Interviewer: An aspartate stands out on this target, ending a strand of otherwise greasy residues. What protein is it, and what is set against it?

Designer: It is receptor-like protein 12 from Gossypium, cotton, possibly just one domain, paired with a 64-residue minibinder. All structures and binding effects here are model predictions, and experiments might show something different.

Interviewer: The target sequence is: MNKLHGTIPSTFAKRCALKNLNLNSNHLEGSLTPSITNCKDLQVLDVGNNMINDSFPHWIETLSELQVLVLHSNKFHGPITAPTSSGSLPKLRIVDLSCNNFFGPLPTGYIKNF

The starting binder is: MFDFDLEKFIEKAKKRKNGHSALFYMDGDDLVIQGKKKGKPVKLRYKKAELTDEDLKFLLNSIQ

Backbone model:
């Protein structure tokens, strides 16, 4: 058993080869780090069931292999910003934003290519 | 999805409490949406291929 707490590491290596970043059900707090985008092969980003307090991680749109985004049950807040490119996230198939403090609708760009 | 079991994820999602924003996923050819509409819990299912971009926009604007 490892109960991770504190913040997510602020730096991911430039040659990060992770395909699955699953930090679900830990005691993480603070914000996500945009350096996660260094993991260009990432398919799963799951940080559900933590205490992360951040705005929507708009930078995920650069993760061209991403299939699963789980932010469930955290303290995310603010509006969900639309992707800047209409062709972004071509492989995304699961978006779970539930049990947070987001407001406003999910922009179509996140599920358009489902 | 090498490390990801979609069927197991869907089964767990069916038991989750809805929050202030929605859950969106593909189950085969269906787009499944769990969330709130006008403050009431909903679970909606559509054939994704039958939805136009305008249908998606209208649908997403109605979900909280």
């Amino acid at each position: 058993m490892n109960k991770l707490h504190g913040t997510i590491p602020s730096t991911f290596a430039k040659r990060c080869a992770l395909k699955n970043l699953n930090l679900n059900s830990n005691h993480l707090e603070g914000s996500l780090t945009p350096s996660i985008t260094n993991c260009k092969d990432l398919q799963v980003l799951d940080v559900g069931n933590n205490m992360i307090n951040d705005s929507f991680p708009h930078w995920i749109e650069t993760l061209s292999e991403l299939q699963v985004l789980v932010l469930h049950s955290n303290k995310f807040h603010g509006p969900i910003t639309a992707p800047t490119s209409s062709g972004s996230l071509p492989k995304l198939r699961i978006v779970d934003l539930s049990c947070n403090n987001f407001f406003g609708p999910l922009p179509t760009g996140y599920i358009k290519n489902f | 999805m090498f490390d990801f079991d979609l069927e197991k994820f869907i089964e767990k999602a069916k038991k989750r409490k809805n929050g202030h924003s929605a859950l969106f996923y593909m189950d085969g050819d269906d787009l499944v949406i769990q969330g709130k509409k006008k403050g009431k819990p909903v679970k909606l299912r559509y054939k994704k291929a039958e939805l136009t971009d305008e249908d998606l926009k209208f649908l997403l604007n109605s979900i909280q």

How do they meet?

Designer: The binder's first strand and the loop before it pair with the target's backbone from R93 to L97, and binder R16 forms a salt bridge with that aspartate, D96. The binder's first helix covers target V44, V68, V70 and I94, while its second reaches L106, T108 and I111. Each variant is compared with its parent, the best design so far.

Interviewer: What does D53E do in the second helix?

Designer: It is favored by the calculation and becomes the parent. Binder D53 only grazes target K112, whereas E53 forms a salt bridge with it and a hydrogen bond to T108. The extra methylene probably brings the charge within reach. Binder L56 also gains contact with K112.

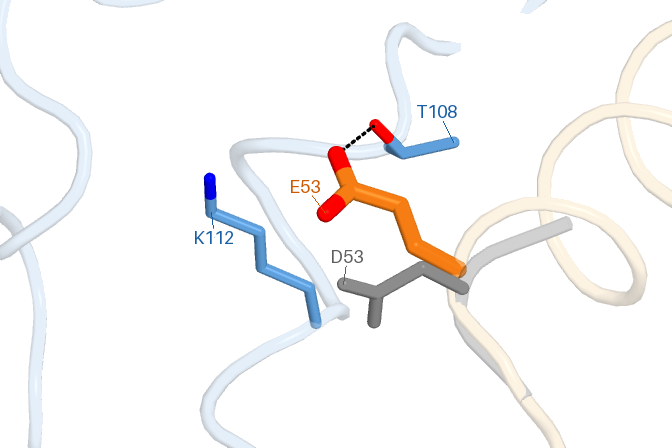
Binder D53E beside target T108 and K112, with the old side chain gray, the new one orange and target residues blue. The close-ups each come from a single predicted structure, whose polar contacts are dashed; the description keeps to bonds found in a majority of the models.

Interviewer: And F4L, L56E and L60H together?

Designer: That variant scores far below the parent, with no reliable placement on the target. Binder F4 rests on target V44 and V68, L56 on I111 and K112, and L60 on L106, T108 and I111. Shrinking one hydrophobic side chain and making two polar may undermine both helices' grip, but their effects cannot be separated.

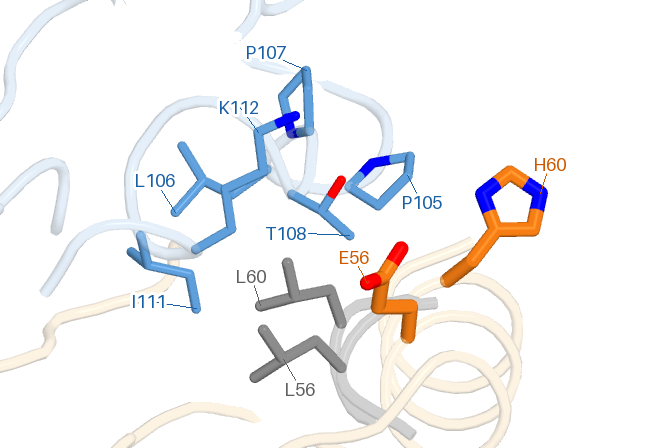
L60H and L56E laid onto the parent's pose, near target L106, T108, I111 and K112.

Interviewer: What about L60Y alone?

Designer: It is strongly disfavored, and the binding arrangement becomes uncertain. Leucine sits against target L106, T108 and I111, a spot that may have too little room for a rigid ring with a polar tip.

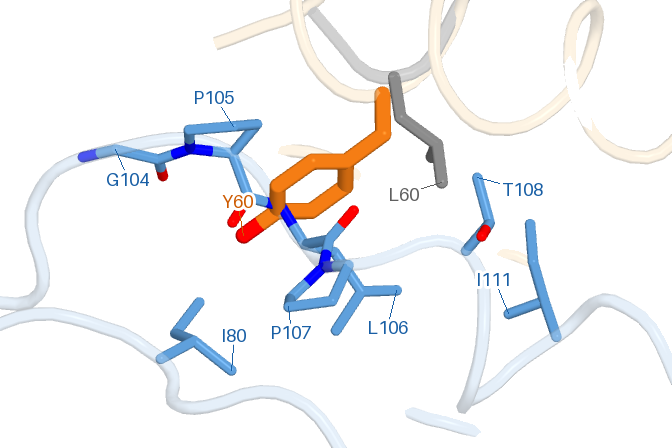
L60Y laid onto the parent's pose, near target P105, L106, T108 and I111.

Interviewer: How does F9L fare in the first helix?

Designer: It is expected to reduce affinity greatly, and no trustworthy complex emerges. The parent's ring lies on target V70 and I94. Leucine is also hydrophobic, but perhaps lacks the reach and flat face to cover them.

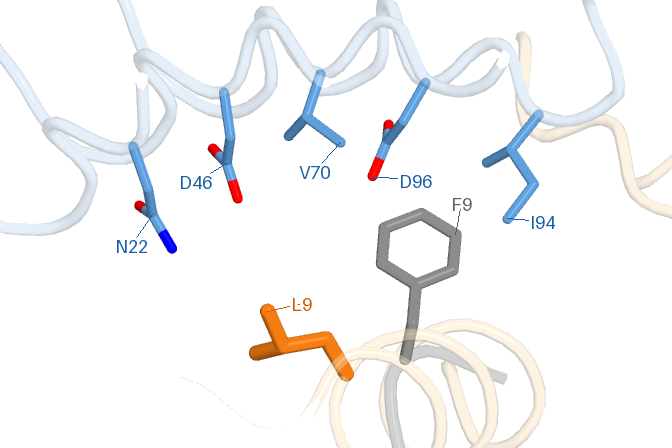
F9L laid onto the parent's pose, near target N22, D46, V70, I94 and D96.

Interviewer: Suppose L6A, L23Y and K57A come together.

Designer: The variant scores far below the parent and has no dependable pose. Binder L6 touches target I94, L23 touches D96, and K57 touches T108. The alanines remove packing surface and tyrosine adds bulk at the paired strand; any of these could be responsible.

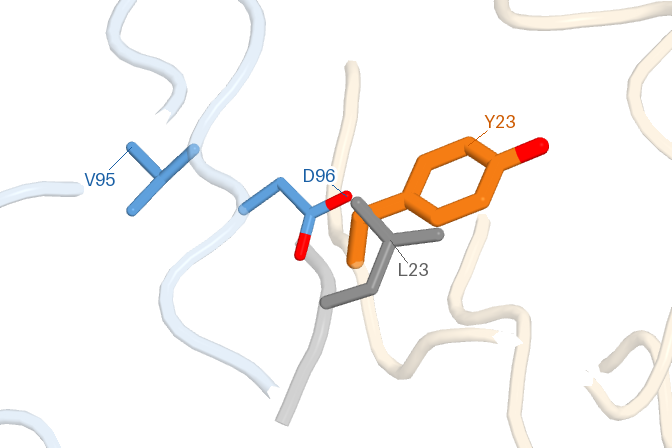
L23Y with target V95 and D96.

Interviewer: What happens with F9M, L31I and E53Q?

Designer: The calculation heavily disfavors them and cannot place the binder with confidence. They remove the ring over target V70 and I94, reshape the side chain against F114, and neutralize the partner of K112. Each is a plausible cost, though none is isolated.

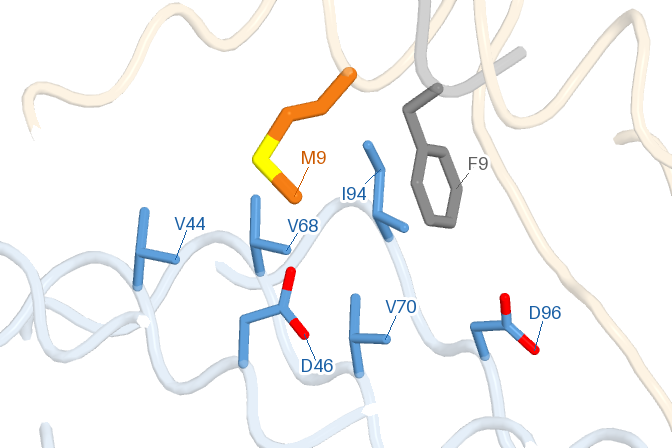
F9M among target V44, D46, V68, V70, I94 and D96.

Interviewer: And L56V?

Designer: Predicted affinity falls sharply, with no reliable pose remaining. Binder L56 lies against target I111 and K112. Valine is shorter and less comfortable in a helix, so both fit and helix stability may suffer.

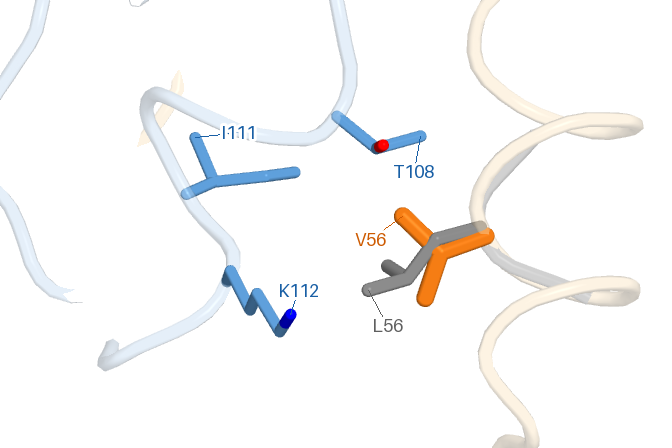
L56V beside target T108, I111 and K112.

Interviewer: What does H20F do in the loop before the first strand?

Designer: It scores below the parent. Histidine has no consistent target contact here, and phenylalanine only brushes target C99 and N100. The contacts don't explain the drop, though a largely exposed hydrophobic ring would offer little.

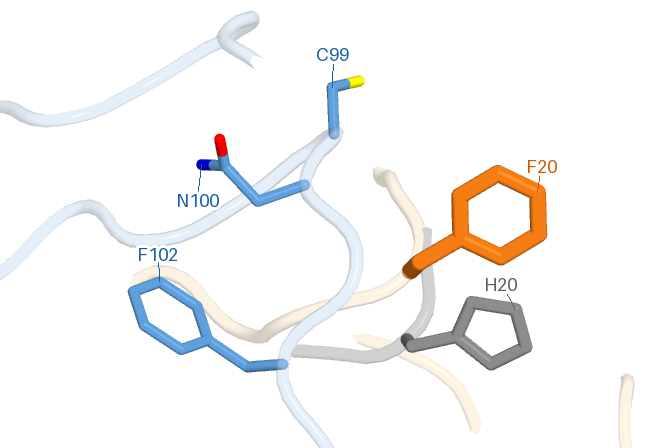
H20F near target C99, N100 and F102.

Interviewer: How about Y25D, on that strand?

Designer: It scores about level with the parent, which is retained. Binder D25 keeps tyrosine's contact with target I94 and adds a salt bridge to R93, as does binder E7. But the pose shifts: F9 trades target V70 for N22 and V44, R16 loses its bridge to D96, and A22 loses its backbone bond to L97. Gains and losses appear to cancel.

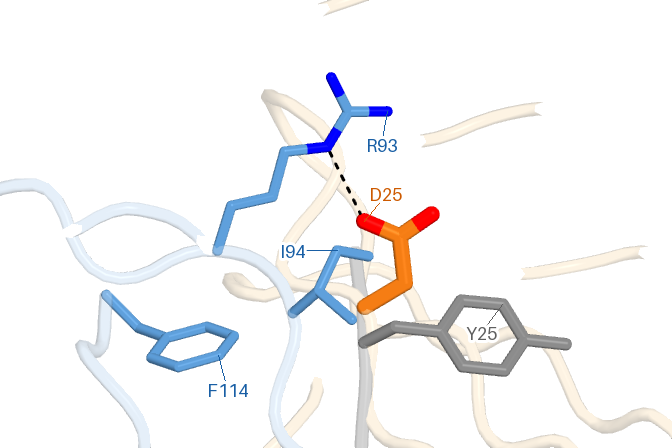
Y25D with target R93, I94 and F114.

Interviewer: Back on the second helix, what about L56D?

Designer: It is strongly disfavored, leaving the pose unresolved. Although target K112 is positive, leucine meets it and I111 through packing. A short, charged aspartate probably cannot replace that surface, and it is a poor helix former.

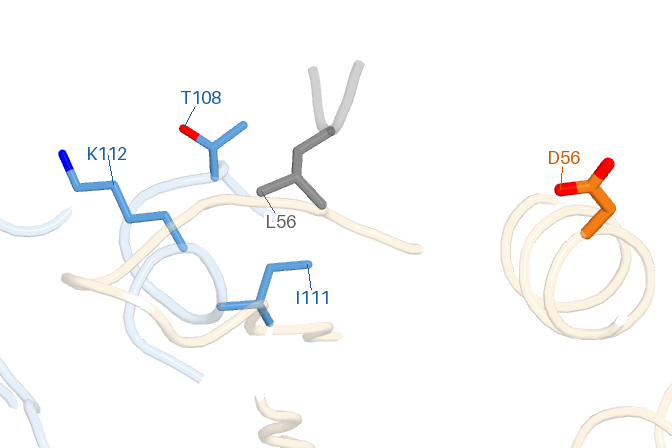
L56D laid onto the parent's pose, near target T108, I111 and K112.

Interviewer: And K48E, in the loop before that helix?

Designer: It is expected to reduce affinity greatly, and no credible pose is found. Binder K48 leans on target K112 and hydrogen-bonds to its backbone. Glutamate cannot donate a hydrogen bond to a backbone carbonyl, which may matter more than attraction to the target's lysine.

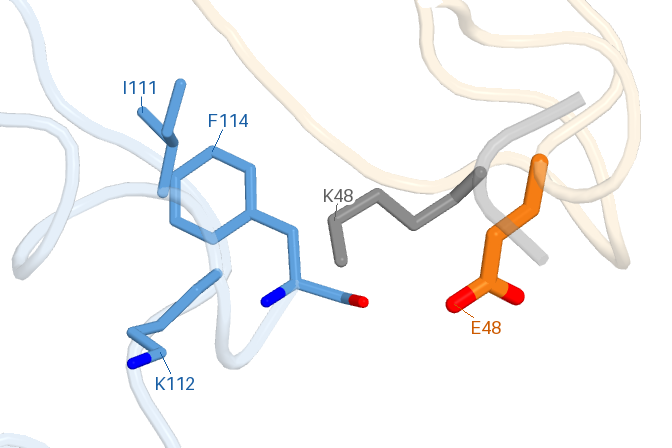
K48E near target I111, K112 and F114.

Interviewer: What comes of A22I?

Designer: The modelled interaction gets stronger, and this becomes the parent. Binder A22 makes a backbone hydrogen bond with target L97. I22 keeps it, extends the pairing to S98, and packs against both. Isoleucine favors an extended backbone, so it may steady the pairing while adding surface.

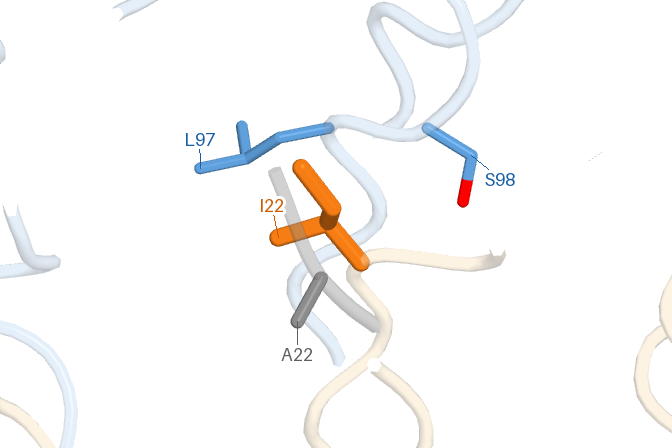
A22I beside target L97 and S98.

Interviewer: And F24L, just along the strand?

Designer: It scores far below the new parent. Leucine retains the backbone bond to target V95 and contact with L106 and I111, but loses the ring's packing on V95. Binder I22 also loses its packing on L97, among other small shifts. This side chain may disturb the local fit, though the contacts only partly explain so large a drop.

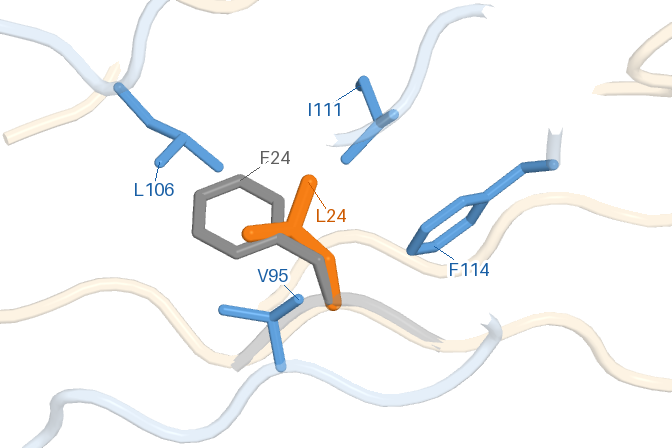
F24L among target V95, L106, I111 and F114.

Interviewer: What does F9Y do?

Designer: It is expected to enhance affinity greatly and is carried forward. Binder F9 lies on target V70, I94 and D96. Y9 covers V44, V68, V70 and I94, and hydrogen-bonds to N22 and D46. Tyrosine seems to suit a hydrophobic patch with a polar rim, keeping the ring that leucine and methionine lack while adding a hydroxyl. Binder F4 and L6 gain contacts too, although R16 leaves target H72.

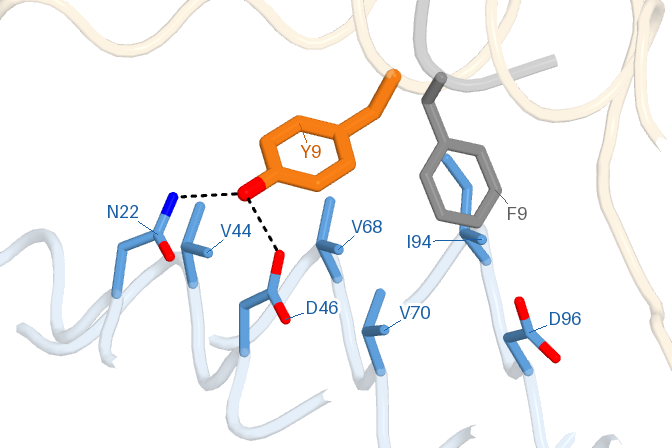
F9Y among target N22, V44, D46, V68, V70, I94 and D96.

Interviewer: At the binder's N-terminus, how does F2I fare?

Designer: The modelled interaction gets much weaker. Binder F2 rests against target K19, while isoleucine finds no lasting contact. Y9 gains packing on target D46 and R16 regains H72, so the contacts leave the size of the loss unexplained.

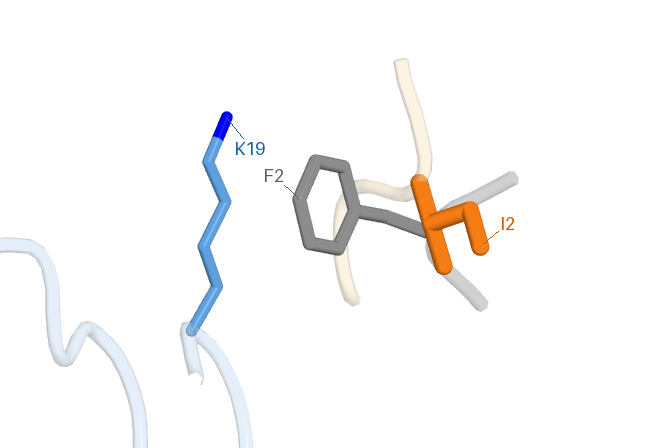
F2I near target K19.

Interviewer: What about F2K, F4I and L56I?

Designer: Together they are strongly disfavored. Binder K2 loses target K19, although D3 gains a salt bridge there. I4 keeps Q43 and V44 but trades Q67 and V68 for N20, and I56 moves from K112 to T108 and I111. Binder Y9 loses its hydrogen bond to D46, and R16 its bond to S98. Those losses may matter, but no single substitution can be blamed.

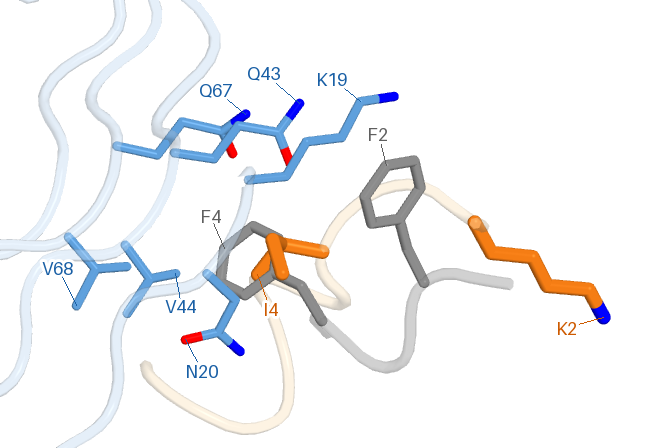
F4I and F2K near target K19, N20, Q43, V44, Q67 and V68.

Interviewer: And L23Q, F24L and K57L?

Designer: This variant scores far below the parent, without a dependable pose. It alters side chains facing target D96, the V95, L106 and I111 patch, and T108. F24L is costly alone in an earlier parent, so it may contribute; the roles of the others are unknown.

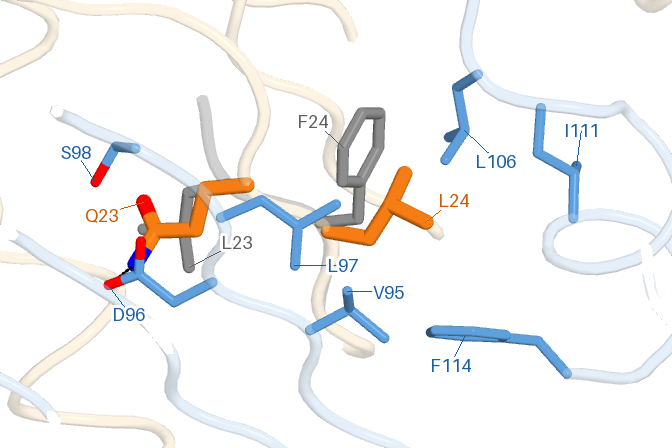
F24L and L23Q near target V95, D96, L97, L106 and I111.

Interviewer: What follows from R16H, E53I and L56M?

Designer: Predicted affinity drops steeply, and the binder's position becomes uncertain. Binder R16 links to target D96 and S98, E53 links to T108 and K112, and L56 lies against K112. Histidine and isoleucine probably cannot sustain those salt bridges, though methionine could share the blame.

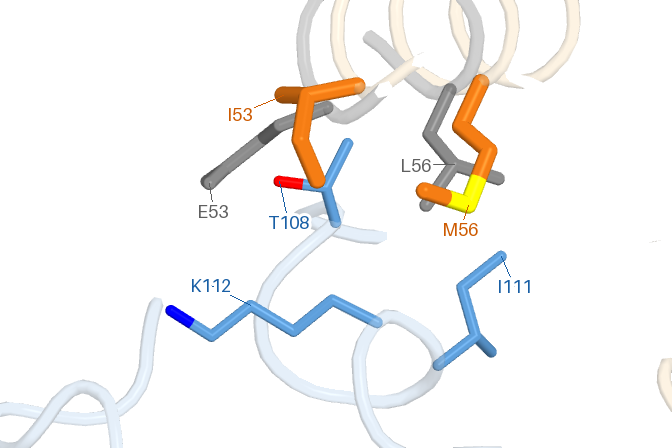
L56M and E53I beside target T108, I111 and K112.

Interviewer: How about F2M, D3S and F24V?

Designer: The calculation favors this variant, and it replaces the parent. Binder M2 gives up target K19, while S3 hydrogen-bonds to Q67, where D3 has no steady partner. V24 keeps the backbone bond to V95 and contact with I111, but no longer packs on V95 or L106. Binder D5 gains a hydrogen bond to N20 and L6 reaches Q67, as F4 leaves Q43, V44 and Q67. Valine's preference for strands may help where leucine does not, but credit belongs to the combination.

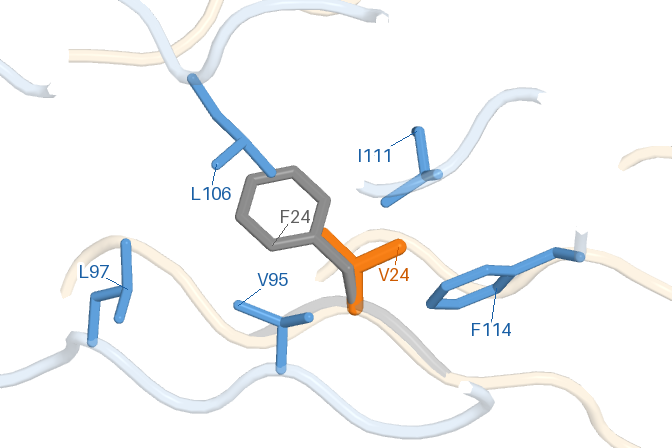
F24V among target V95, L97, L106, I111 and F114.

Interviewer: Which design is best overall?

Designer: That last variant, carrying F2M, D3S, F9Y, A22I, F24V and D53E. It scores far above the start and has a confidently predicted interface.

Its sequence is: MMSFDLEKYIEKAKKRKNGHSILVYMDGDDLVIQGKKKGKPVKLRYKKAELTEEDLKFLLNSIQ

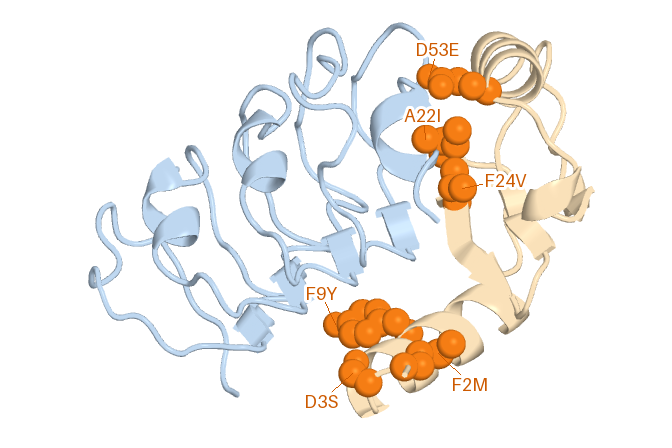
The final complex, with the target pale blue, the binder pale orange and side chains that differ from the start as orange spheres.

Interviewer: So what does this target want from a binder?

Designer: The predictions favor backbone pairing along target R93 to S98 through binder positions 22, 24 and 26, with isoleucine at 22. They favor tyrosine at binder 9, its ring on the target's valines and its hydroxyl reaching N22 and D46. Near target L106 to K112, they favor leucines at binder 56 and 60, glutamate's reach at 53, and lysine at 48 for the backbone hydrogen bond. The best design also retains binder R16 against target D96.

They argue against leucine at 9, short or acidic residues at 56, tyrosine at 60, charge reversal at 48, and phenylalanine at 20. Positions 2 and 24 need care: isoleucine and leucine, respectively, are disfavored, while methionine and valine are supported only together with serine at 3.